# Mutating a minibinder against riboflavin kinase

The target is riboflavin kinase from Candidatus Altarchaeales.

Target sequence: MKIFTMKFKGTVASGLKEGAYYVEIYKEKIKNILGIVPFPGTLNLKCDKDVCAEIFDGLKNLKFKEIDGFDGLKGVRFIKCVIKKEKRTDAWIVIPEIRKHNFVEIISDVCLRKELKLKDRDEVSIFFVLNGNLLMFKSHYFQNEILKIS

Starting minibinder sequence: SPLKDSNKSFIEQLLELAKKIKDKEIRERVIKTILELKKMNEEATTMAELERVKDKLTDTALFAHAVIDEENN

The two are predicted to dock like this:
Amino acid sequence: MKIFTMKFKGTVASGLKEGAYYVEIYKEKIKNILGIVPFPGTLNLKCDKDVCAEIFDGLKNLKFKEIDGFDGLKGVRFIKCVIKKEKRTDAWIVIPEIRKHNFVEIISDVCLRKELKLKDRDEVSIFFVLNGNLLMFKSHYFQNEILKIS
Amino acid sequence: SPLKDSNKSFIEQLLELAKKIKDKEIRERVIKTILELKKMNEEATTMAELERVKDKLTDTALFAHAVIDEENN
């Protein structure tokens, strides 16, 4: 089994208040499965179109933590990541069961904008881990940004 | 257990990744953490313990990659 650490870049998009609403609805389930008290909000990242599509489709095939649908709400999956500008912090990539946006959504136990001093259109790096060979052939973009594991 | 064996392989690859860290103090701390996780993996008797080890290995890999990226860019 080969392990890959993957890196991609995105730019901070304008905040939408819907993220805080949904984080609050899922809050207790997020605490239970991620072991964090989530900050009520999402950081939205605008990525290249191909990067966004590959993240959404590729991450659905990875091991993840998951909240099943409940009370008429859809399920959601989470992939552990590190988000970095000058400083770095732990976070989670949010993968909704149904893709509603072309943004990559990130949650954390801290306000990421404050913690990393982020402003709209700032560029950030996201690091995550792949377990397997399937995405290795599809991730030509990520190979330029990825440390190869020996 | 398949997860225990998978974690062993992850540990071996992560030790190789840690060698690429240039900062000696950070490298030694990361290697120490990996070796502690190796012991935890060897002693684990439940799937919950094995999954916890995998989660911590993932955290360590992300930290190491971010450090190496900073050192090289």

All structures and binding changes described here are a computational model's predictions, not laboratory observations.

## Along the binder's third helix

Q: In the starting binder, Ile68 has no steady target contact, while Glu70 rests against target Lys84 and forms a salt bridge with target Arg88. Is the variant with p.Ile68Tyr and p.Glu70Lys a stronger binder?

A: No, it is predicted to be much weaker, and the model cannot place it reliably. A lysine facing two positive side chains may be repelled, but the tyrosine could also contribute. The starting design remains the parent sequence, the best so far and the one each variant is built from.

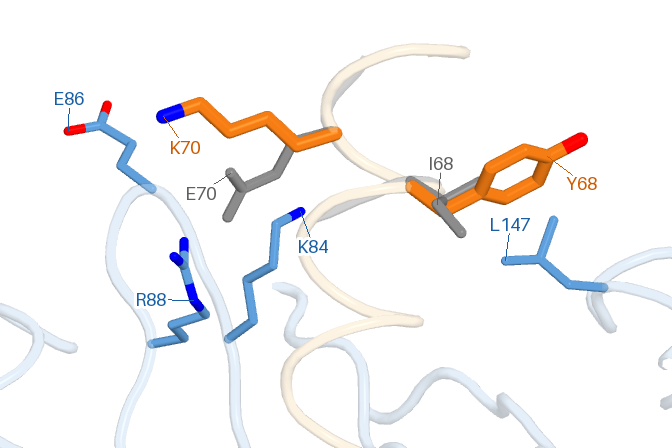
Mutations p.Ile68Tyr and p.Glu70Lys are overlaid on the parent's pose, with old side chains gray, new ones orange, and target Lys84, Glu86, Arg88 and Leu147 blue. Only one of the repeated predictions is pictured each time, with dashes for its possible hydrogen bonds; the text goes by what most predictions agree on, which may be fewer bonds.

Q: Binder Asp59 makes a salt bridge with target Lys80. Does p.Asp59Gln confer improved recognition of the target?

A: No, predicted recognition worsens. No dependable bound structure emerges, but glutamine is neutral, so the missing attraction to that lysine is a likely cause.

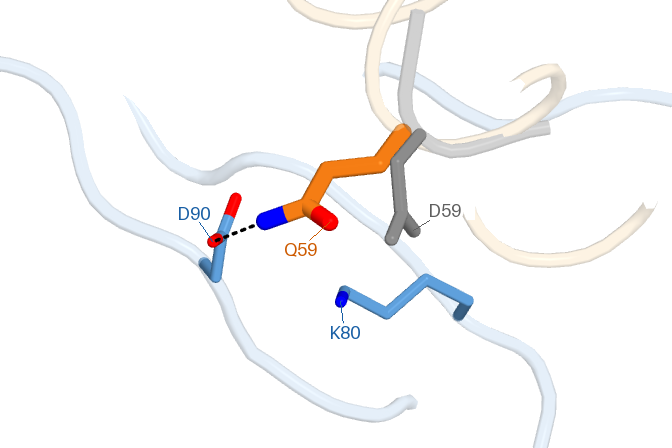
Mutation p.Asp59Gln is shown with target Lys80 and Asp90.

Q: Binder Glu51 only grazes target Lys63, whereas binder Leu62 nestles among the target's strand residues Lys80, Cys81, Val82, Phe127, Phe128 and Val129. Do p.Glu51Gly and p.Leu62Phe make this a better binder?

A: No, the prediction is a far worse one, with no trustworthy placement. Glycine may loosen the helix, and phenylalanine may crowd the space that leucine fills. This pair alone cannot separate the two effects.

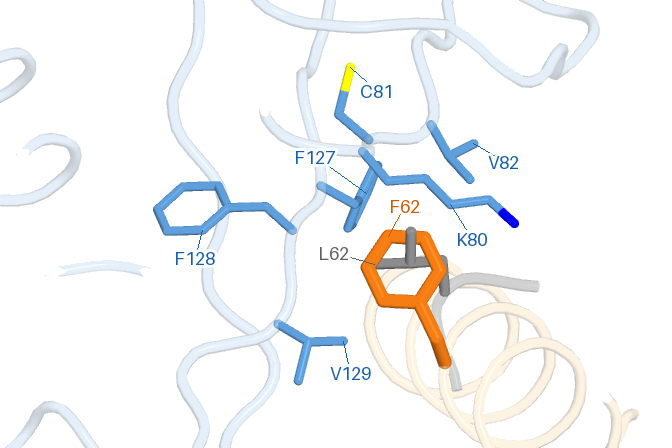
Mutation p.Leu62Phe appears among target Lys80 to Val82 and Phe127 to Val129.

## Where the first and third helices meet the target's strands

Q: Gln13, on the binder's first helix, hydrogen-bonds to the backbone of target Met1 and Ile3 and touches target Lys2, Ile3 and Ile149. Binder Leu62 sits in its patch on the strands. Do p.Gln13Tyr and p.Leu62Trp reduce affinity for the target?

A: Yes, computed affinity seems to drop sharply, and the binding position becomes uncertain. Tyrosine cannot reproduce the hydrogen bonding of glutamine's amide, and tryptophan is much bulkier than leucine, so either could be responsible.

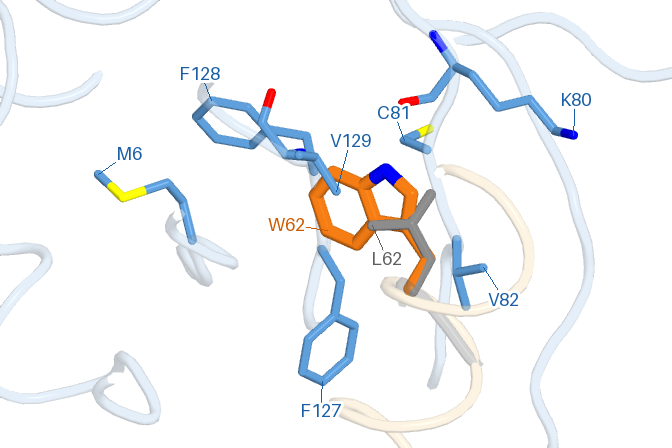
Mutation p.Leu62Trp is overlaid on the parent's pose near target Met6, Lys80 to Val82 and Phe127 to Val129.

Q: Binder Phe10 leans on target Ile3. Binder His65 hydrogen-bonds to target Thr5 and lies against it and target Met6 and Phe127. Does combining p.Phe10Tyr with p.His65Asn raise, lower or preserve binding?

A: It lowers predicted binding greatly, leaving no reliable complex to inspect. The added hydroxyl may be unwelcome beside a nonpolar isoleucine, or the small, polar asparagine may cover target Phe127 poorly.

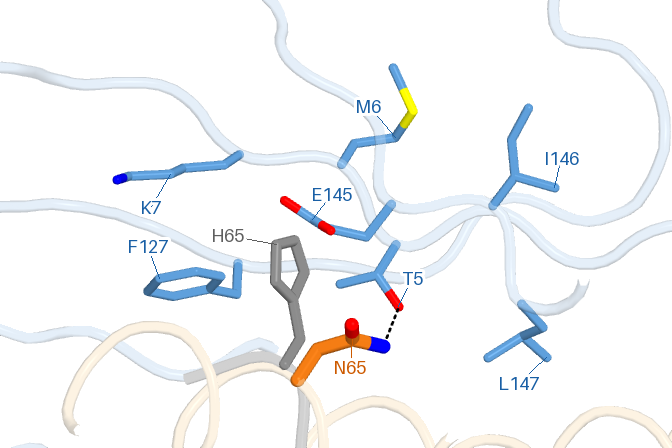
Mutation p.His65Asn is shown with target residues including Thr5, Met6 and Phe127.

Q: Leu17, on the binder's first helix, touches target Leu147, and binder His65 meets target Thr5, Met6 and Phe127. Would a variant with p.Leu17Tyr and p.His65Met bind less well than the parent sequence?

A: No, it is expected to bind far better, and it becomes the parent sequence. Binder Tyr17 reaches target Thr5 as well as Leu147. Binder Met65 lies against target Thr5 and Phe127, without histidine's hydrogen bond or its contact with target Met6. A broad ring and a flexible nonpolar chain plausibly fit this surface more closely, though neither can take the credit alone.

Other contacts shift too. Binder Ser6 gains a hydrogen bond to target Asn131, and binder Ala66 trades target Phe127 for Arg88. Binder Thr58 and Asp69 stop packing against target Val129 and Lys7, respectively.

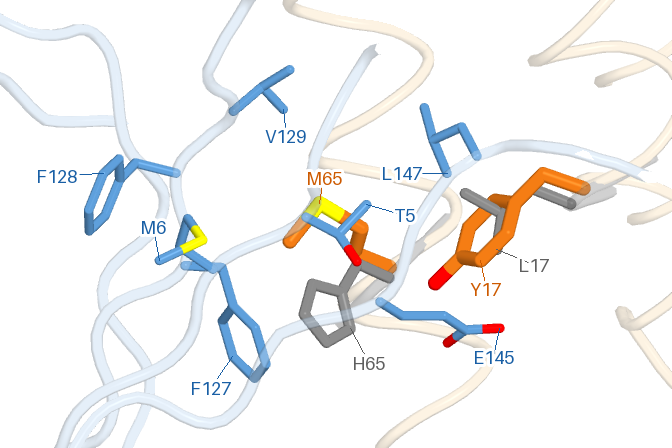
Mutations p.Leu17Tyr and p.His65Met appear with target residues including Thr5, Met6, Phe127 and Leu147.

## The target's lysines and arginine

Q: Binder Asp55 forms a salt bridge with Lys65 in a target loop, and binder Glu70 pairs with target Arg88 while touching Lys84. Is the variant with p.Asp55Ser and p.Glu70Gln a stronger binder?

A: No, it is modelled as much weaker. Binder Ser55 finds no steady partner, binder Gln70 hydrogen-bonds to target Lys84, and binder Ser6 loses its bond to target Asn131. Removing two negative charges probably weakens attraction to this positive surface, though the two need not matter equally.

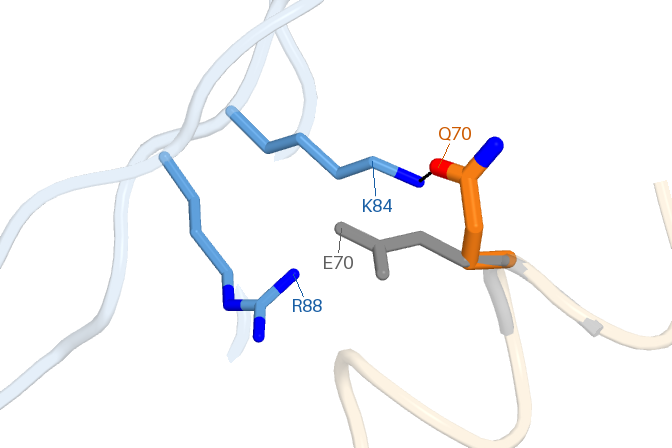
Mutation p.Glu70Gln is shown beside target Lys84 and Arg88.

Q: Leu37, on the binder's second helix, makes no lasting target contact, and binder Thr58 now rests on target Lys80. Do p.Leu37Ile and p.Thr58Ile confer improved recognition?

A: Yes, predicted recognition improves, and both mutations join the parent sequence. Binder Ile37 still has no steady partner and binder Ile58 still meets target Lys80, so the contacts do not explain the gain. Isoleucine may suit the lysine's hydrocarbon stem, or sit better in a helix than threonine, but an internal effect at position 37 is also possible.

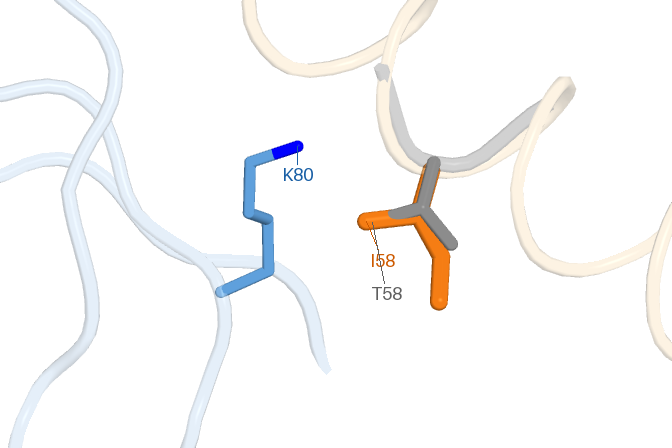
Mutation p.Thr58Ile is shown next to target Lys80.

Q: Ala66, on the binder's third helix, touches target Arg88. Does p.Ala66Val make this a better binder?

A: Yes, the model predicts that it does, and the mutation is carried forward. Binder Val66 keeps target Arg88 and adds Val82, Lys84 and Phe127, suggesting that its branched side chain fills a gap left by alanine. The gain comes despite losses elsewhere: binder Ser6's hydrogen bond to target Asn131, binder Gln13's contact with target Lys2, and binder Asp69's salt bridge with target Lys84.

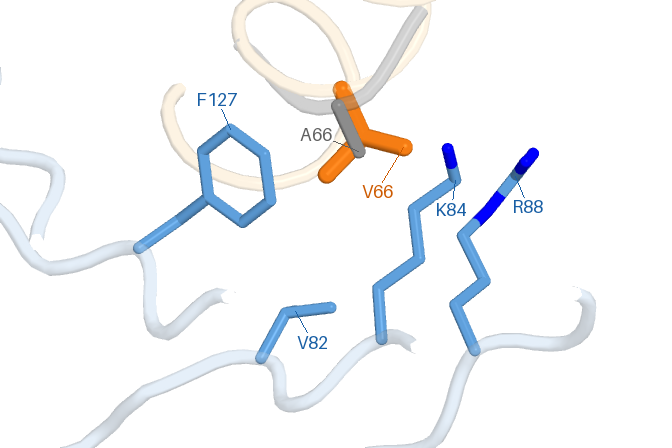
Mutation p.Ala66Val appears with target Val82, Lys84, Arg88 and Phe127.

## The middle of the interface and its rim

Q: Binder Met65 covers target Thr5 and Phe127, and binder Glu70 engages target Lys84 and Arg88. Do p.Met65Asp and p.Glu70Ala reduce affinity?

A: Yes, predicted affinity seems to fall steeply, and no convincing bound arrangement is found. Aspartate would put a charge against an aromatic ring, where shedding water is probably costly. Alanine also removes a salt bridge, so this variant does not settle the cause.

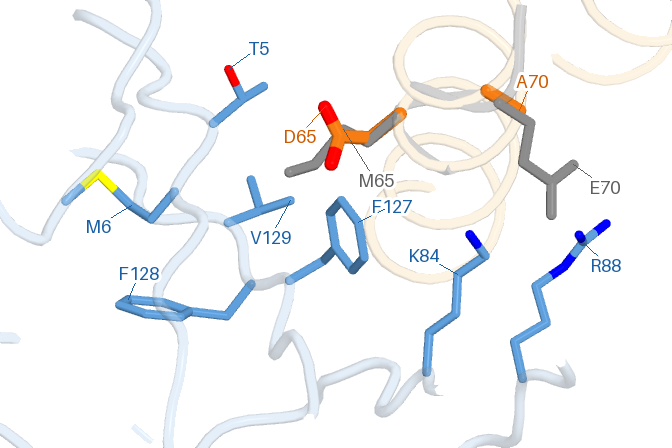
Mutations p.Met65Asp and p.Glu70Ala are overlaid on the parent's pose, with target residues including Thr5, Lys84, Arg88 and Phe127.

Q: On the binder's first helix, Glu16 lies against target Lys148, and Tyr17 against target Thr5 and Leu147. Does combining p.Glu16Asp with p.Tyr17Gln raise, lower or preserve binding?

A: It lowers computed binding. Binder Asp16 has no stable contact, and binder Gln17 touches target Ile146 in place of the tyrosine's partners. The smaller side chains probably cover less of this edge of the site.

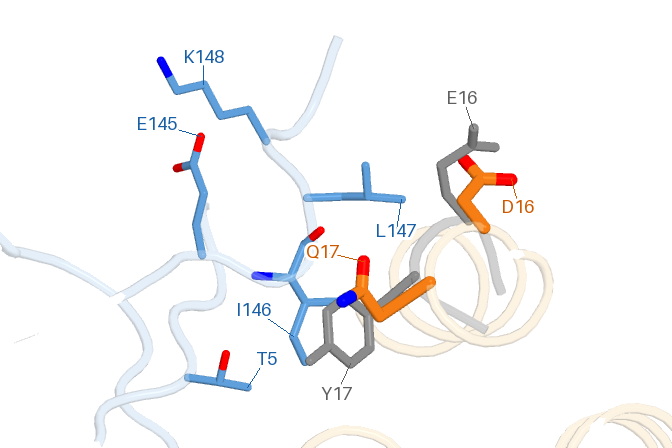
Mutations p.Glu16Asp and p.Tyr17Gln are shown with target Thr5 and Glu145 to Lys148.

Q: Binder Lys54 just brushes target Asn131, as binder Phe63 does target Arg88. Would a variant with p.Lys54Arg and p.Phe63Arg bind less well than the parent sequence?

A: No, it is predicted to bind about as well, so the parent sequence stays. Binder Arg54 still only skims target Asn131, and binder Arg63 has no steady partner. Binder Phe10 and Gln13 pick up target Leu147 and Lys148, respectively, without evident benefit. Both mutated positions are probably too peripheral to matter much.

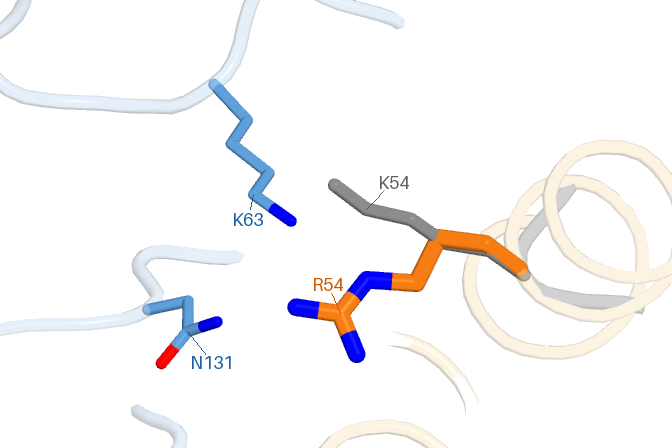
Mutation p.Lys54Arg appears with target Lys63 and Asn131.

Q: Binder Tyr17 spans target Thr5 and Leu147, while binder Leu62 occupies the patch around target Val82 and Phe127. Is the variant with p.Tyr17Val and p.Leu62Lys a stronger binder?

A: No, it is predicted to be far weaker, and its placement is unresolved. Valine lacks tyrosine's reach, and lysine brings a positive charge into a largely nonpolar patch beside target Lys80. Either could do harm.

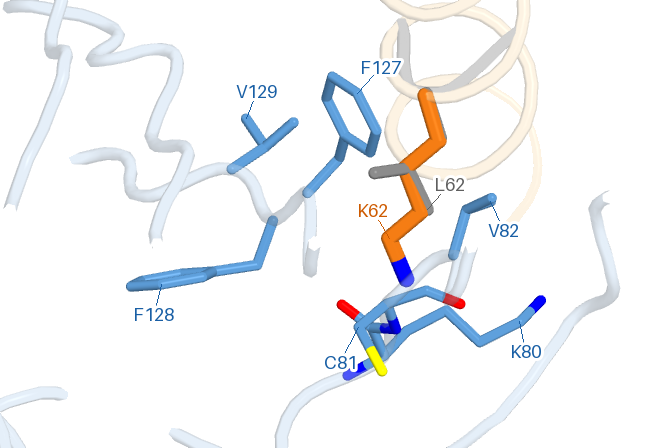
Mutation p.Leu62Lys is overlaid on the parent's pose among target Lys80 to Val82 and Phe127 to Val129.

Q: Binder Lys54 has a glancing contact with target Asn131, and binder Glu70 meets target Lys84 and pairs with Arg88. Do p.Lys54Arg and p.Glu70Ala confer improved recognition?

A: No, predicted recognition is essentially unaffected, and neither mutation is kept. Binder Arg54 remains marginal and binder Ala70 has no steady contact. Meanwhile, binder Gln13, Met65 and Asp69 gain packing against target Lys2, Phe128 and Lys7, respectively.

The salt bridge at position 70 therefore looks dispensable, or at least replaceable. That points to p.Met65Asp and p.Asp55Ser as the likelier causes of the earlier losses in which each accompanied a change at position 70, although neither is tested alone.

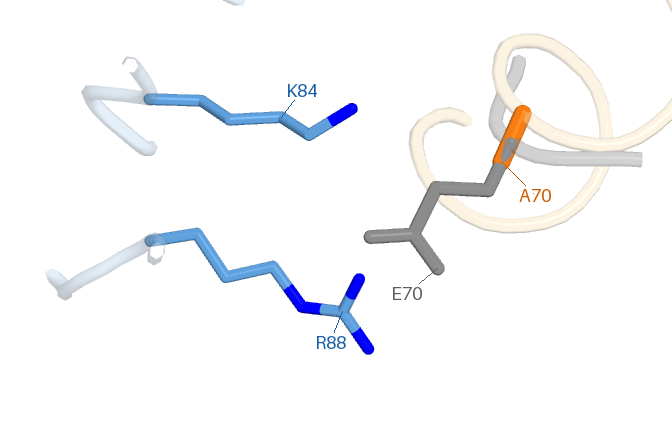
Mutation p.Glu70Ala is shown beside target Lys84 and Arg88.

Q: Binder Leu62 contacts target Lys80 to Val82 and Phe127 to Val129. Does p.Leu62Phe on its own make this a better binder?

A: No, the model predicts a far worse one and cannot dock it with confidence. This time the mutation is isolated, so it is enough to cause the loss. Being nonpolar is evidently insufficient here: the patch probably fits leucine's branched shape and has no room for a rigid ring.

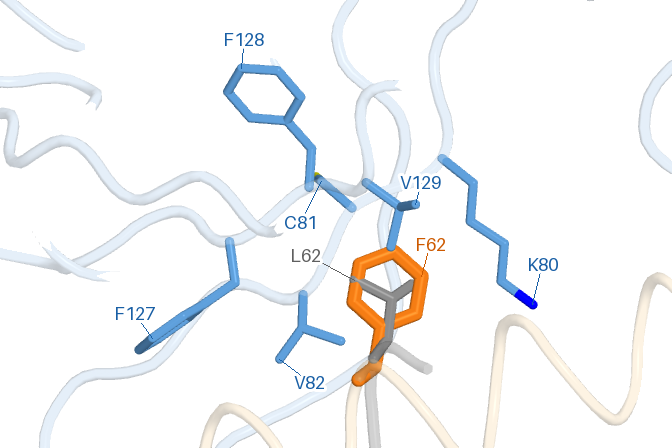
Mutation p.Leu62Phe is shown with target Lys80, Cys81, Val82, Phe127, Phe128 and Val129.

Q: With binder Leu62 in that same patch and binder Glu70 against target Lys84 and Arg88, do p.Leu62Phe and p.Glu70Ser together reduce affinity?

A: Yes, modelled affinity seems to decrease greatly, again without a reliable bound structure. The phenylalanine is probably sufficient to explain it, and serine at position 70 provides no rescue.

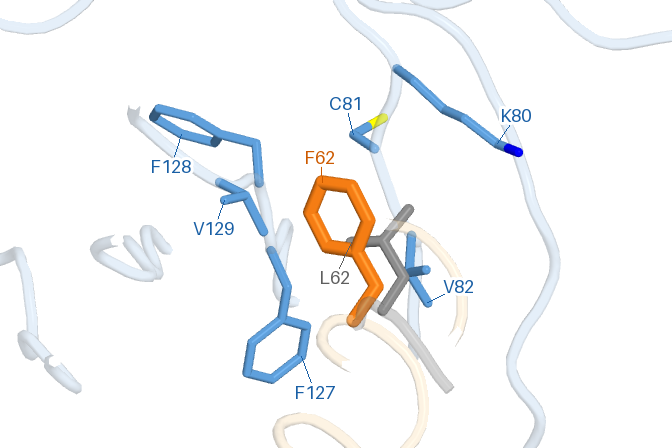
Mutation p.Leu62Phe appears against target Lys80 to Val82 and Phe127 to Val129.

## The whole interface

The best design carries p.Leu17Tyr, p.Leu37Ile, p.Thr58Ile, p.His65Met and p.Ala66Val. It is predicted to bind far better than the starting design, and its interface is modelled with confidence.

Final sequence: SPLKDSNKSFIEQLLEYAKKIKDKEIRERVIKTILEIKKMNEEATTMAELERVKDKLIDTALFAMVVIDEENN

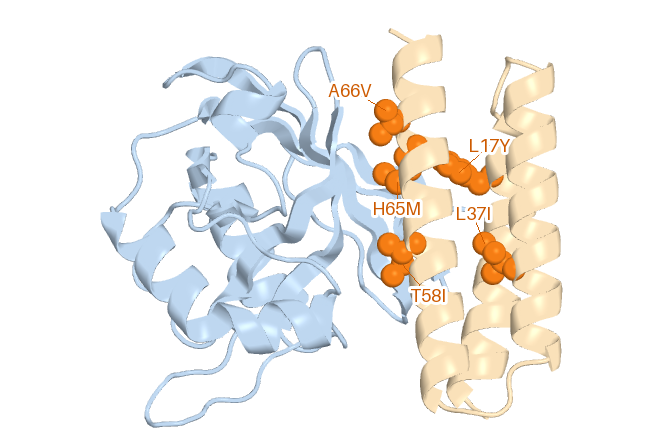
The final complex is shown with the target pale blue, the binder pale orange, and side chains that differ from the start as orange spheres.

The predictions favor a closely fitted nonpolar stripe on the binder's third helix. Leu62 is its centre, with Met65 over target Thr5 and Phe127 and Val66 beside target Val82. Valine at 66 is the one gain traced to a single mutation, since Met65 arrives together with Tyr17, and Ile58 with Ile37.

On the first helix, the favored design keeps Phe10 against target Ile3, the amide of Gln13 bonded to the target's backbone, and a large ring at 17 that reaches target Thr5 and Leu147. Around the nonpolar centre, the predictions favor acidic side chains facing lysines: binder Asp59 for target Lys80 and, less certainly, binder Asp55 for target Lys65. Binder positions 54 and 63 appear to accept arginine, and position 70 alanine.

The clearest changes to avoid are phenylalanine at binder position 62 and neutral glutamine at 59. Paired mutations also cast doubt on tryptophan or lysine at 62, short polar or charged residues at 65, and smaller side chains at 17.